# Designing a minibinder against the phosphohistidine phosphatase SixA

The surface covered by the binder lay mostly toward the C-terminal end of SixA, a phosphohistidine phosphatase from Acidobacteriota. It combined a largely hydrophobic strand, neighbouring helices and a loop, with several arginines among them. Nothing here rests on binding measurements: all structures and outcomes were computed.

Target sequence: MSFELYLIRHGPAEGRGDAWPDDAKRPLTEQGMSRLRKSARGLSALGVAFDVILTSPLVRTRQTAEIVAAELDTRPVLVNTESLAPEGTYAAVVAELEKHAKRTRLALVGHEPGIGELAARLIGSRHAIPFKKGAVCRIDVDALPPSGPGELRWFLTSRVLRMLGK

Starting binder, 64 residues: MKVEVLEAKIIDTPDYLVILQLILEKKGDIVRPVALVKDKKTGKEWKDGIVEYDRKTGELTILE

A model of the two together, with the target as the first chain:
């Protein structure tokens, strides 16, 4: 059995500042949401489908997960997890993934730098993969927890995903 | 030089042609997922989402 892991950085969010004193509540911009809908259609055009979406509990990551779920036919289950929040760790993410090992197609919605560091750890790279907002990569692993380095199948920017989605 | 295209996926839309390739080099030590994009209206082509990593050393770069 193999697992398809899709690592997603949340889309463009409102700027930090006085309007958003609680960073956890800072939402996606309206343009960010519009672009994410197109990107999600691009994922659908690739034949991507998720059984479960694991997301950081912050508003901008939850909104990203909800938009992606709404554009896919499979209607994935959405799960909030602190393991994908900014203070989360690789070990916490792997422990969370193990709870979902009956499902083979898992999306993980998170933040930089953690999401890029997670991708690097999964493939055995010494260097984090720099995710732009709305970028997605696919990494295949042999098990949860992985028994060895996974394989990076593709890494796509929001721009390319939107082109695929029209 | 020996380059192996392990797989390719073609996505053909009204406005864009996108080819996703997974390329292996140096006996499979170097891995390069590549998105090749063509804008059908202008004919412009470019590469996007290019990552190269060496499974032996762990080195990774983003190529533009």
């Amino acid at each position: 059995m193999s697992f398809e892991l899709y690592l997603i950085r949340h889309g463009p969010a409102e700027g930090r500042g006085d309007a958003w004193p609680d960073d956890a509540k800072r939402p996606l911009t309206e343009q960010g949401m519009s672009r994410l809908r197109k990107s999600a259609r691009g994922l659908s055009a690739l034949g991507v489908a998720f059984d479960v979406i694991l997301t950081s509990p912050l508003v901008r990551t939850r909104q990203t997960a909800e938009i992606v779920a709404a554009e896919l036919d499979t209607r994935p289950v959405l799960v909030n997890t602190e393991s994908l929040a900014p203070e989360g760790t690789y070990a916490a993410v792997v422990a969370e993934l193990e709870k979902h090992a009956k499902r083979t197609r898992l999306a993980l919605v998170g933040h930089e730098p953690g999401i890029g560091e997670l991708a690097a750890r999964l493939i055995g790279s010494r260097h984090a993969i720099p995710f732009k907002k709305g970028a997605v990569c696919r990494i295949d692993v042999d098990a949860l927890p992985p028994s060895g380095p996974g394989e990076l199948r593709w890494f796509l920017t929001s721009r390319v995903l939107r082109m695929l989605g029209k | 030089m020996k380059v192996e295209v392990l797989e390719a996926k073609i996505i053909d839309t009204p406005d864009y042609l996108v080819i996703l390739q997974l390329i292996l080099e140096k006996k499979g030590d170097i891995v390069r997922p590549v998105a090749l994009v063509k804008d059908k209206k202008t004919g412009k082509e470019w590469k996007d989402g290019i990552v190269e990593y060496d499974r032996k050393t762990g080195e990774l770069t983003i190529l533009e």

The binder met this surface mainly with its β-strands. Its Ile11, Val18 and Leu20 covered a patch formed by target Leu46, Trp154, Leu156 and Leu164, while its Pro33, Val51 and Tyr53 gathered around target Leu152. Binder Glu7, Asp48 and Glu59 formed salt bridges with target Arg153, Arg159 and Arg126, respectively. Each trial was compared with the working design, meaning the best sequence up to that point.

## 1. Tyr16Phe, Gly49Asn and Tyr53Glu

The variant with Tyr16Phe, Gly49Asn and Tyr53Glu came out far behind in the prediction and could not be placed reliably on the target. Originally, binder Tyr16 rested on target Met163, and binder Gly49 grazed target Phe155. Binder Tyr53 lay against target Ile123 and Leu152, hydrogen-bonding to the latter's backbone. A carboxylate would plausibly suit those nonpolar neighbours poorly, but the trial isolated none of the mutations.

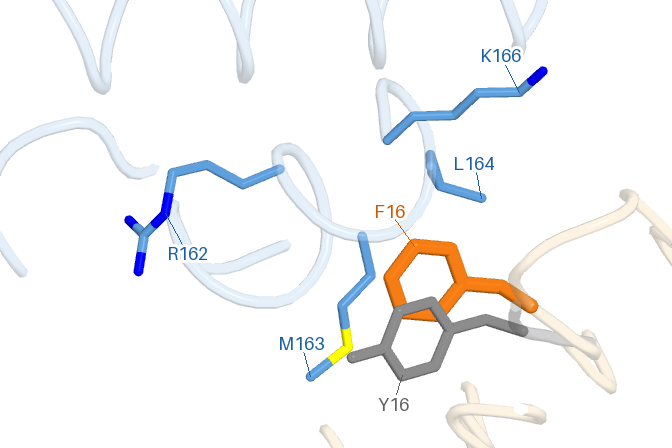
Tyr16Phe, overlaid on the earlier pose, with the old side chain gray, the new one orange and target Arg162, Met163, Leu164 and Lys166 blue. Dashes in these pictures mark polar contacts in a single prediction; the text goes by what most predictions agree on, which may be fewer bonds.

## 2. Lys9Gln, Gly49Asp and Tyr53Ala

With Lys9Gln, Gly49Asp and Tyr53Ala, the modelled interaction got much weaker, and no dependable pose emerged. Binder Lys9 had touched target Leu46 and hydrogen-bonded to its backbone. Changing that lysine, enlarging the loop glycine or removing the tyrosine ring could each have contributed.

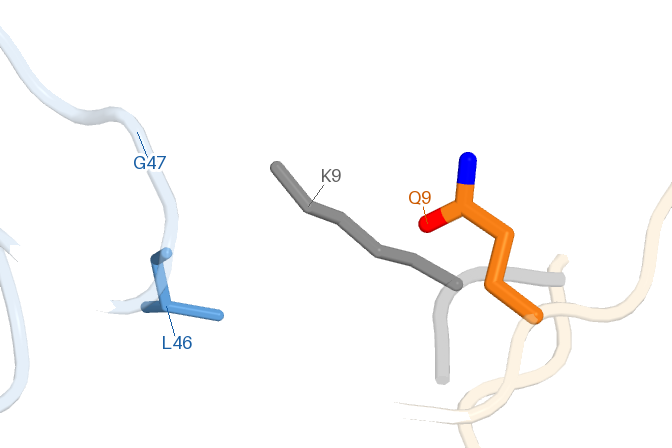
Lys9Gln, overlaid on the earlier pose, beside target Leu46 and Gly47.

## 3. Ile23Leu

Ile23Leu left the prediction essentially unchanged and was not adopted. Neither isomer made a lasting contact with the target from this position in the binder's second strand.

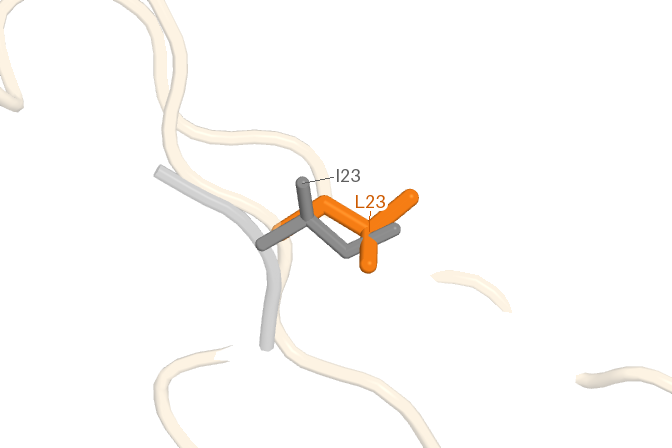
Ile23Leu, with no target residue near enough to draw.

## 4. Val31Ile

The Val31Ile variant was predicted to bind worse. Both side chains, on the binder's third strand, only brushed target Leu152. Binder Tyr53, however, gave up its packing and hydrogen bond with that leucine, instead meeting target Ser125 and bonding to the backbone of target Ile123. The cost may therefore have been indirect.

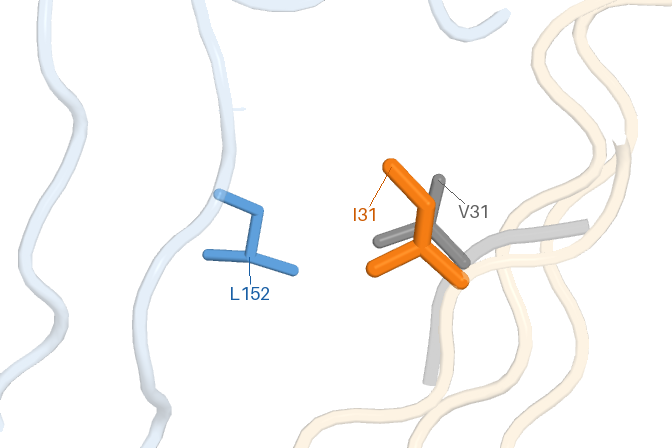
Val31Ile beside target Leu152.

## 5. Glu7Thr

Glu7Thr weakened the modelled interaction. The glutamate on the binder's first strand had formed a salt bridge with target Arg153, whereas the short, neutral threonine found no consistent partner. Loss of the charge pair was the likely cause.

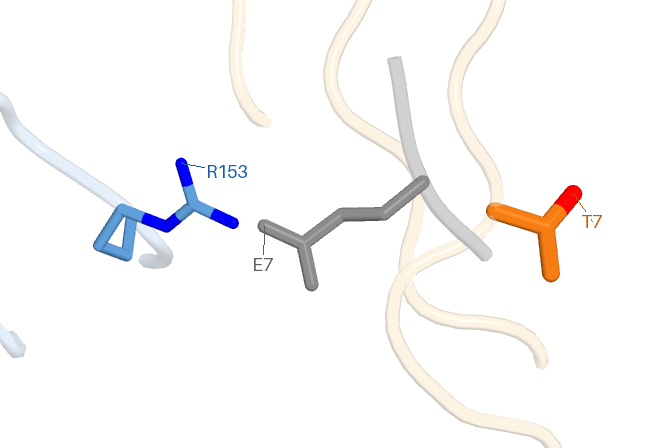
Glu7Thr beside target Arg153.

## 6. Lys27Glu, Asp29Asn and Glu45Lys

Together, Lys27Glu, Asp29Asn and Glu45Lys came out far behind in the prediction. None of these binder positions held a steady contact with the target before or after, yet the binder adopted a different pose. Redistributed surface charge might have mattered, but local contacts did not explain the result.

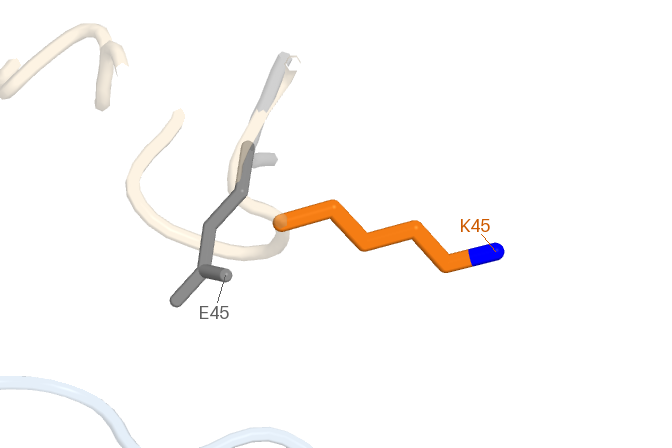
Glu45Lys, with the old binder overlaid on the new pose and no target residue near enough to draw.

## 7. Val31Tyr, Ala35Phe and Gly58Gln

Predicted binding was much worse with Val31Tyr, Ala35Phe and Gly58Gln, and the binder's placement became uncertain. Binder Val31 and Ala35 had lightly touched target Leu152 and Leu156, respectively, while the backbone of binder Gly58 had hydrogen-bonded to target Ser125 and Arg126. Every mutation added bulk, so crowding was plausible, although it could not be traced to one position.

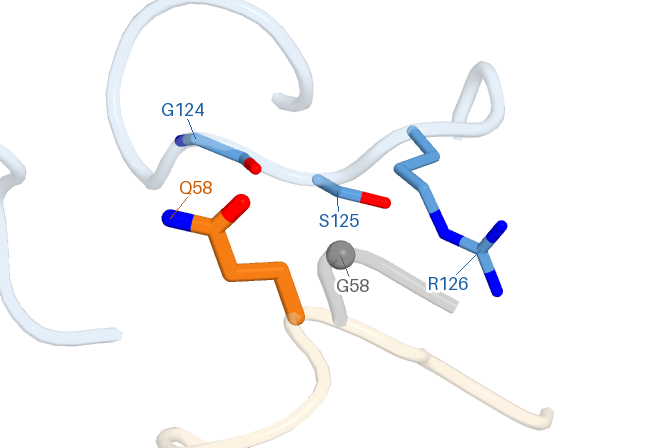
Gly58Gln beside target Gly124, Ser125 and Arg126.

## 8. Val37Asn

Val37Asn came out behind in the prediction. On the binder's third strand, valine had only skimmed target Val160 and Met163, whereas asparagine settled against that methionine. The fuller contact brought no benefit, perhaps because a polar amide gives up water for little return beside a nonpolar side chain.

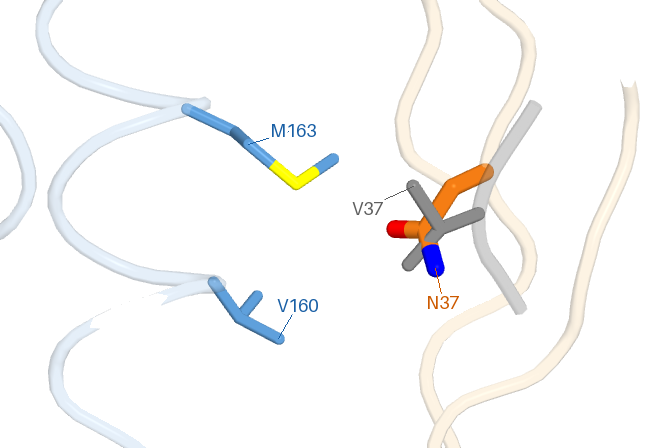
Val37Asn beside target Val160 and Met163.

## 9. Ile62Asp

The modelled interaction got weaker with Ile62Asp. Isoleucine on the binder's sixth strand had rested on target Pro130, which aspartate hardly reached. Binder Asp48 gained a contact with target Thr157, but this apparently did not repay the lost hydrophobic cover over the proline ring.

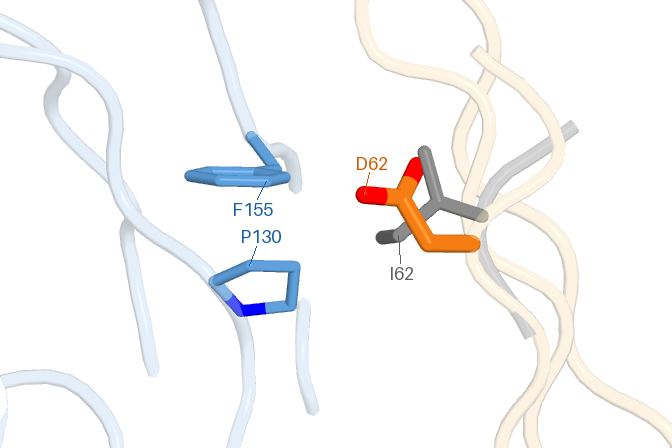
Ile62Asp beside target Pro130 and Phe155.

## 10. Gly49Ala

Gly49Ala alone was predicted to bind far worse, leaving no trustworthy pose. The binder's loop glycine had made only glancing contact with target Phe155. Glycine needs little room and allows backbone angles that other residues resist, and either property could explain why an added methyl was so costly. The same constraint may have affected asparagine and aspartate here in trials 1 and 2.

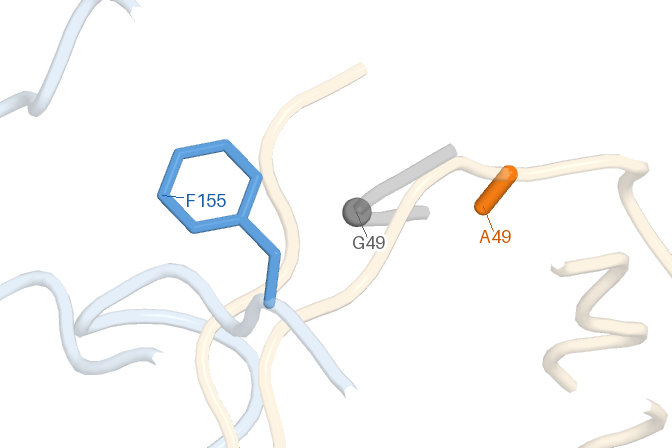
Gly49Ala, overlaid on the earlier pose, beside target Phe155.

## 11. Asp48Thr, Tyr53Glu and Thr57Glu

The combination of Asp48Thr, Tyr53Glu and Thr57Glu fell far behind in the prediction, without a well-defined complex. It removed the binder's charge partner for target Arg159 and its aromatic ring against target Ile123 and Leu152. It also altered binder Thr57, whose backbone had hydrogen-bonded to target Arg126. These effects could not be separated, and the starting sequence remained the working design.

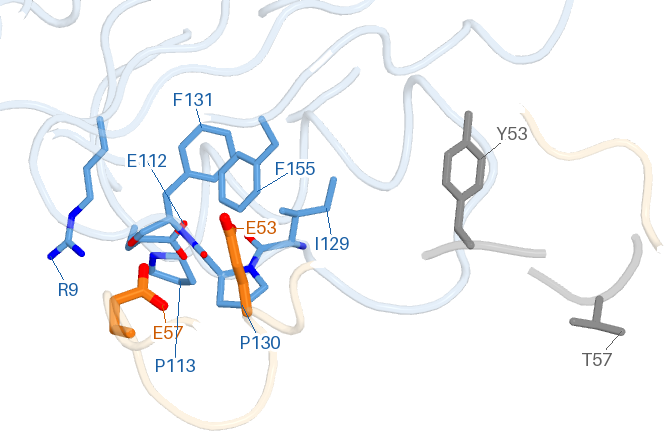
Tyr53Glu and Thr57Glu, overlaid on the earlier pose, with target residues including Ile129, Pro130, Phe131 and Phe155.

## 12. Glu7Asp, Ile11Val and Asp48Glu

The combination of Glu7Asp, Ile11Val and Asp48Glu came out ahead in the prediction and became the working design. Binder Asp7 kept the salt bridge to target Arg153, while binder Val11 stayed on target Leu164 but lost target Leu46. On the fourth strand, binder Glu48 preserved the contacts with target Arg159 and Val160 and added a hydrogen bond to target Thr157. Its longer reach may have helped, although the gain could be credited only to the set.

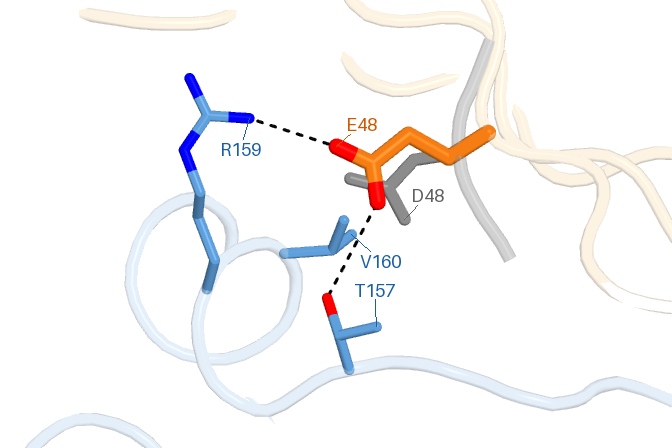
Asp48Glu beside target Thr157, Arg159 and Val160.

## 13. Val31Ile

On the new working design, Val31Ile came out about level in the prediction and was not kept. Isoleucine, like valine, only grazed target Leu152, and the shift of binder Tyr53 seen in trial 4 did not accompany it.

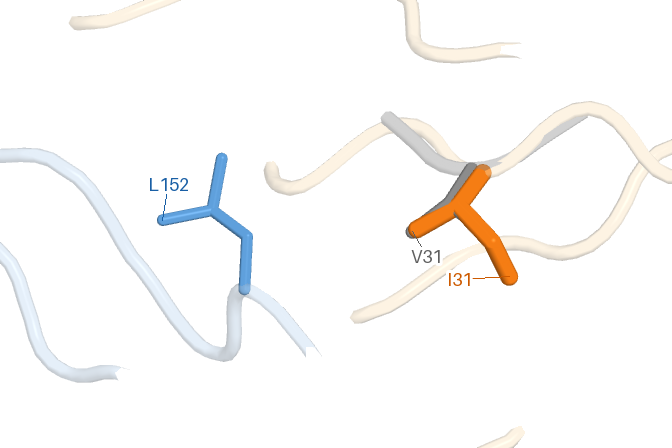
Val31Ile near target Leu152.

## 14. Ile23Leu

Ile23Leu strengthened the modelled interaction this time and was carried forward. Neither side chain engaged the target steadily, so the contacts explained neither the gain nor the difference from trial 3.

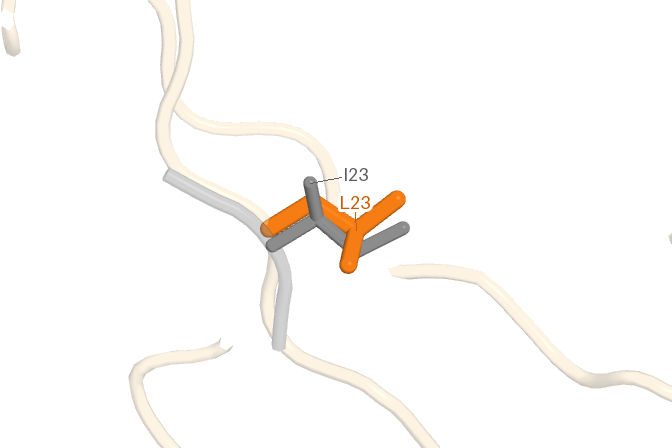
Ile23Leu, with no target residue within drawing range.

## 15. Val31Ile

With binder Leu23 in place, the Val31Ile variant was predicted to bind better and became the working design. Valine had no persistent target contact in this background, and the longer isoleucine just reached target Leu152. So faint a touch was a weak explanation, since it was also present in trials 4 and 13. The value of this mutation appeared to depend on the surrounding sequence.

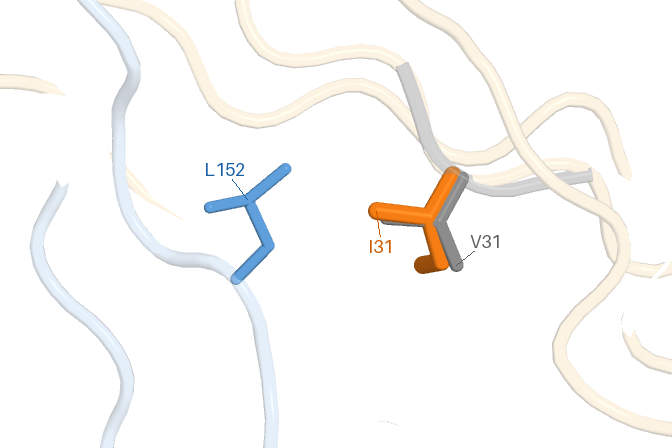
Val31Ile next to target Leu152.

## 16. Val51Tyr

Val51Tyr made the modelled interaction much weaker. Valine on the binder's fifth strand had touched both target Pro130 and Phe155, but tyrosine kept only the phenylalanine. Neighbouring binder Ile50 also lost its packing against target Phe155, Leu156 and Thr157. New hydrogen bonds from binder Lys9 and Tyr53 to the target backbone did not compensate, suggesting that the large ring had disrupted a valuable close fit.

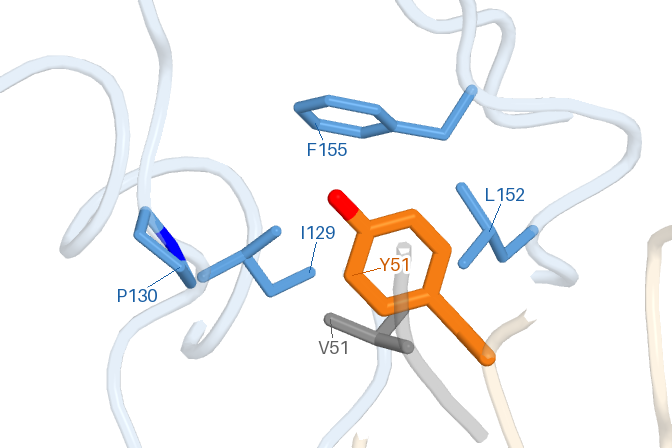
Val51Tyr beside target Ile129, Pro130, Leu152 and Phe155.

## 17. Val11Met

Val11Met made little difference to predicted binding and was not retained. From the binder's first strand, methionine reached target Ala45 and Leu46 as well as Leu164, while binder Leu20 lost contact with target Trp154. The gain and loss may have cancelled.

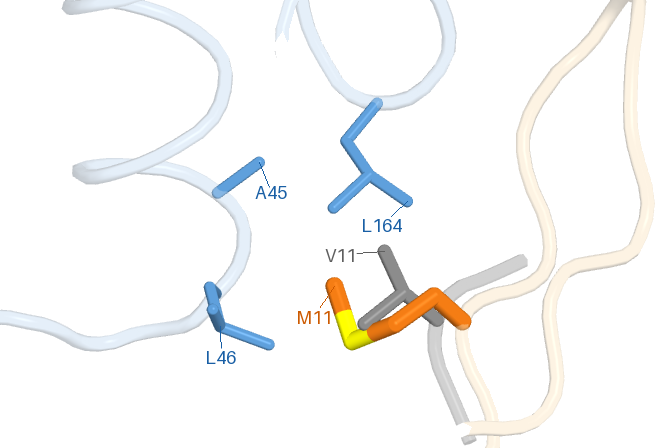
Val11Met beside target Ala45, Leu46 and Leu164.

## 18. Glu59Phe

Glu59Phe came out far behind in the prediction. Glutamate on the binder's sixth strand had formed a salt bridge with target Arg126 and a hydrogen bond with target His127, whereas phenylalanine merely leaned on the histidine. As in trial 16, binder Ile50 lost its hold on target Phe155, Leu156 and Thr157 while other contacts appeared. Both the polar and the packing losses probably contributed.

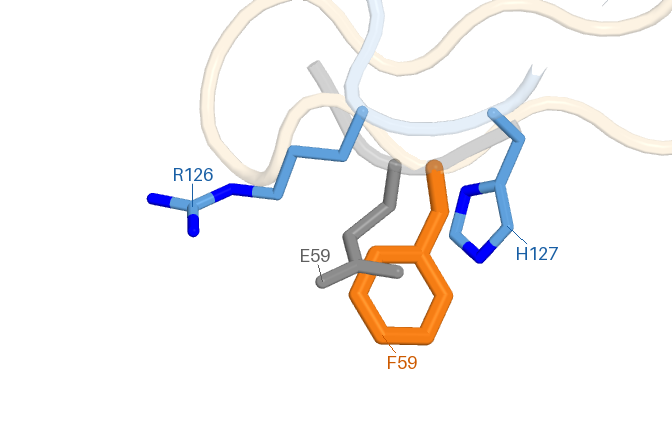
Glu59Phe beside target Arg126 and His127.

## The final design and the target's preferences

The best design was that of trial 15, carrying Glu7Asp, Ile11Val, Ile23Leu, Val31Ile and Asp48Glu. It was predicted to bind far better than the start, with a confidently modelled interface.

Final binder: MKVEVLDAKIVDTPDYLVILQLLLEKKGDIIRPVALVKDKKTGKEWKEGIVEYDRKTGELTILE

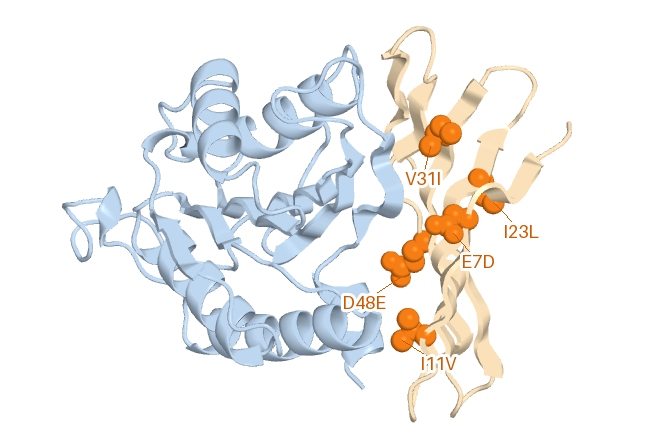
The whole final complex, with the target pale blue, the binder pale orange and the side chains that differ from the start as orange spheres.

The predictions favored acidic side chains opposite the target's arginines: binder Asp7 at target Arg153, binder Glu48 at target Arg159 and binder Glu59 at target Arg126 and His127. They also favored continuous hydrophobic cover. Binder Val11, Val18 and Leu20 covered the leucine-rich patch, binder Tyr16 and Trp46 met target Met163, and binder Ile50, Val51 and Ile62 supplied aliphatic packing around target Phe155 and Pro130. Binder Tyr53 lay against target Ile123 and Leu152, although it was never mutated alone. Leucine at binder position 23 and isoleucine at 31 helped only in certain backgrounds.

On the binder, the predictions argued for keeping Gly49 and against a bulky ring at position 51, polar replacements at 37 or 62, and loss of the acid at 7 or 59. They favored a close fit and matching chemistry over simply adding contacts.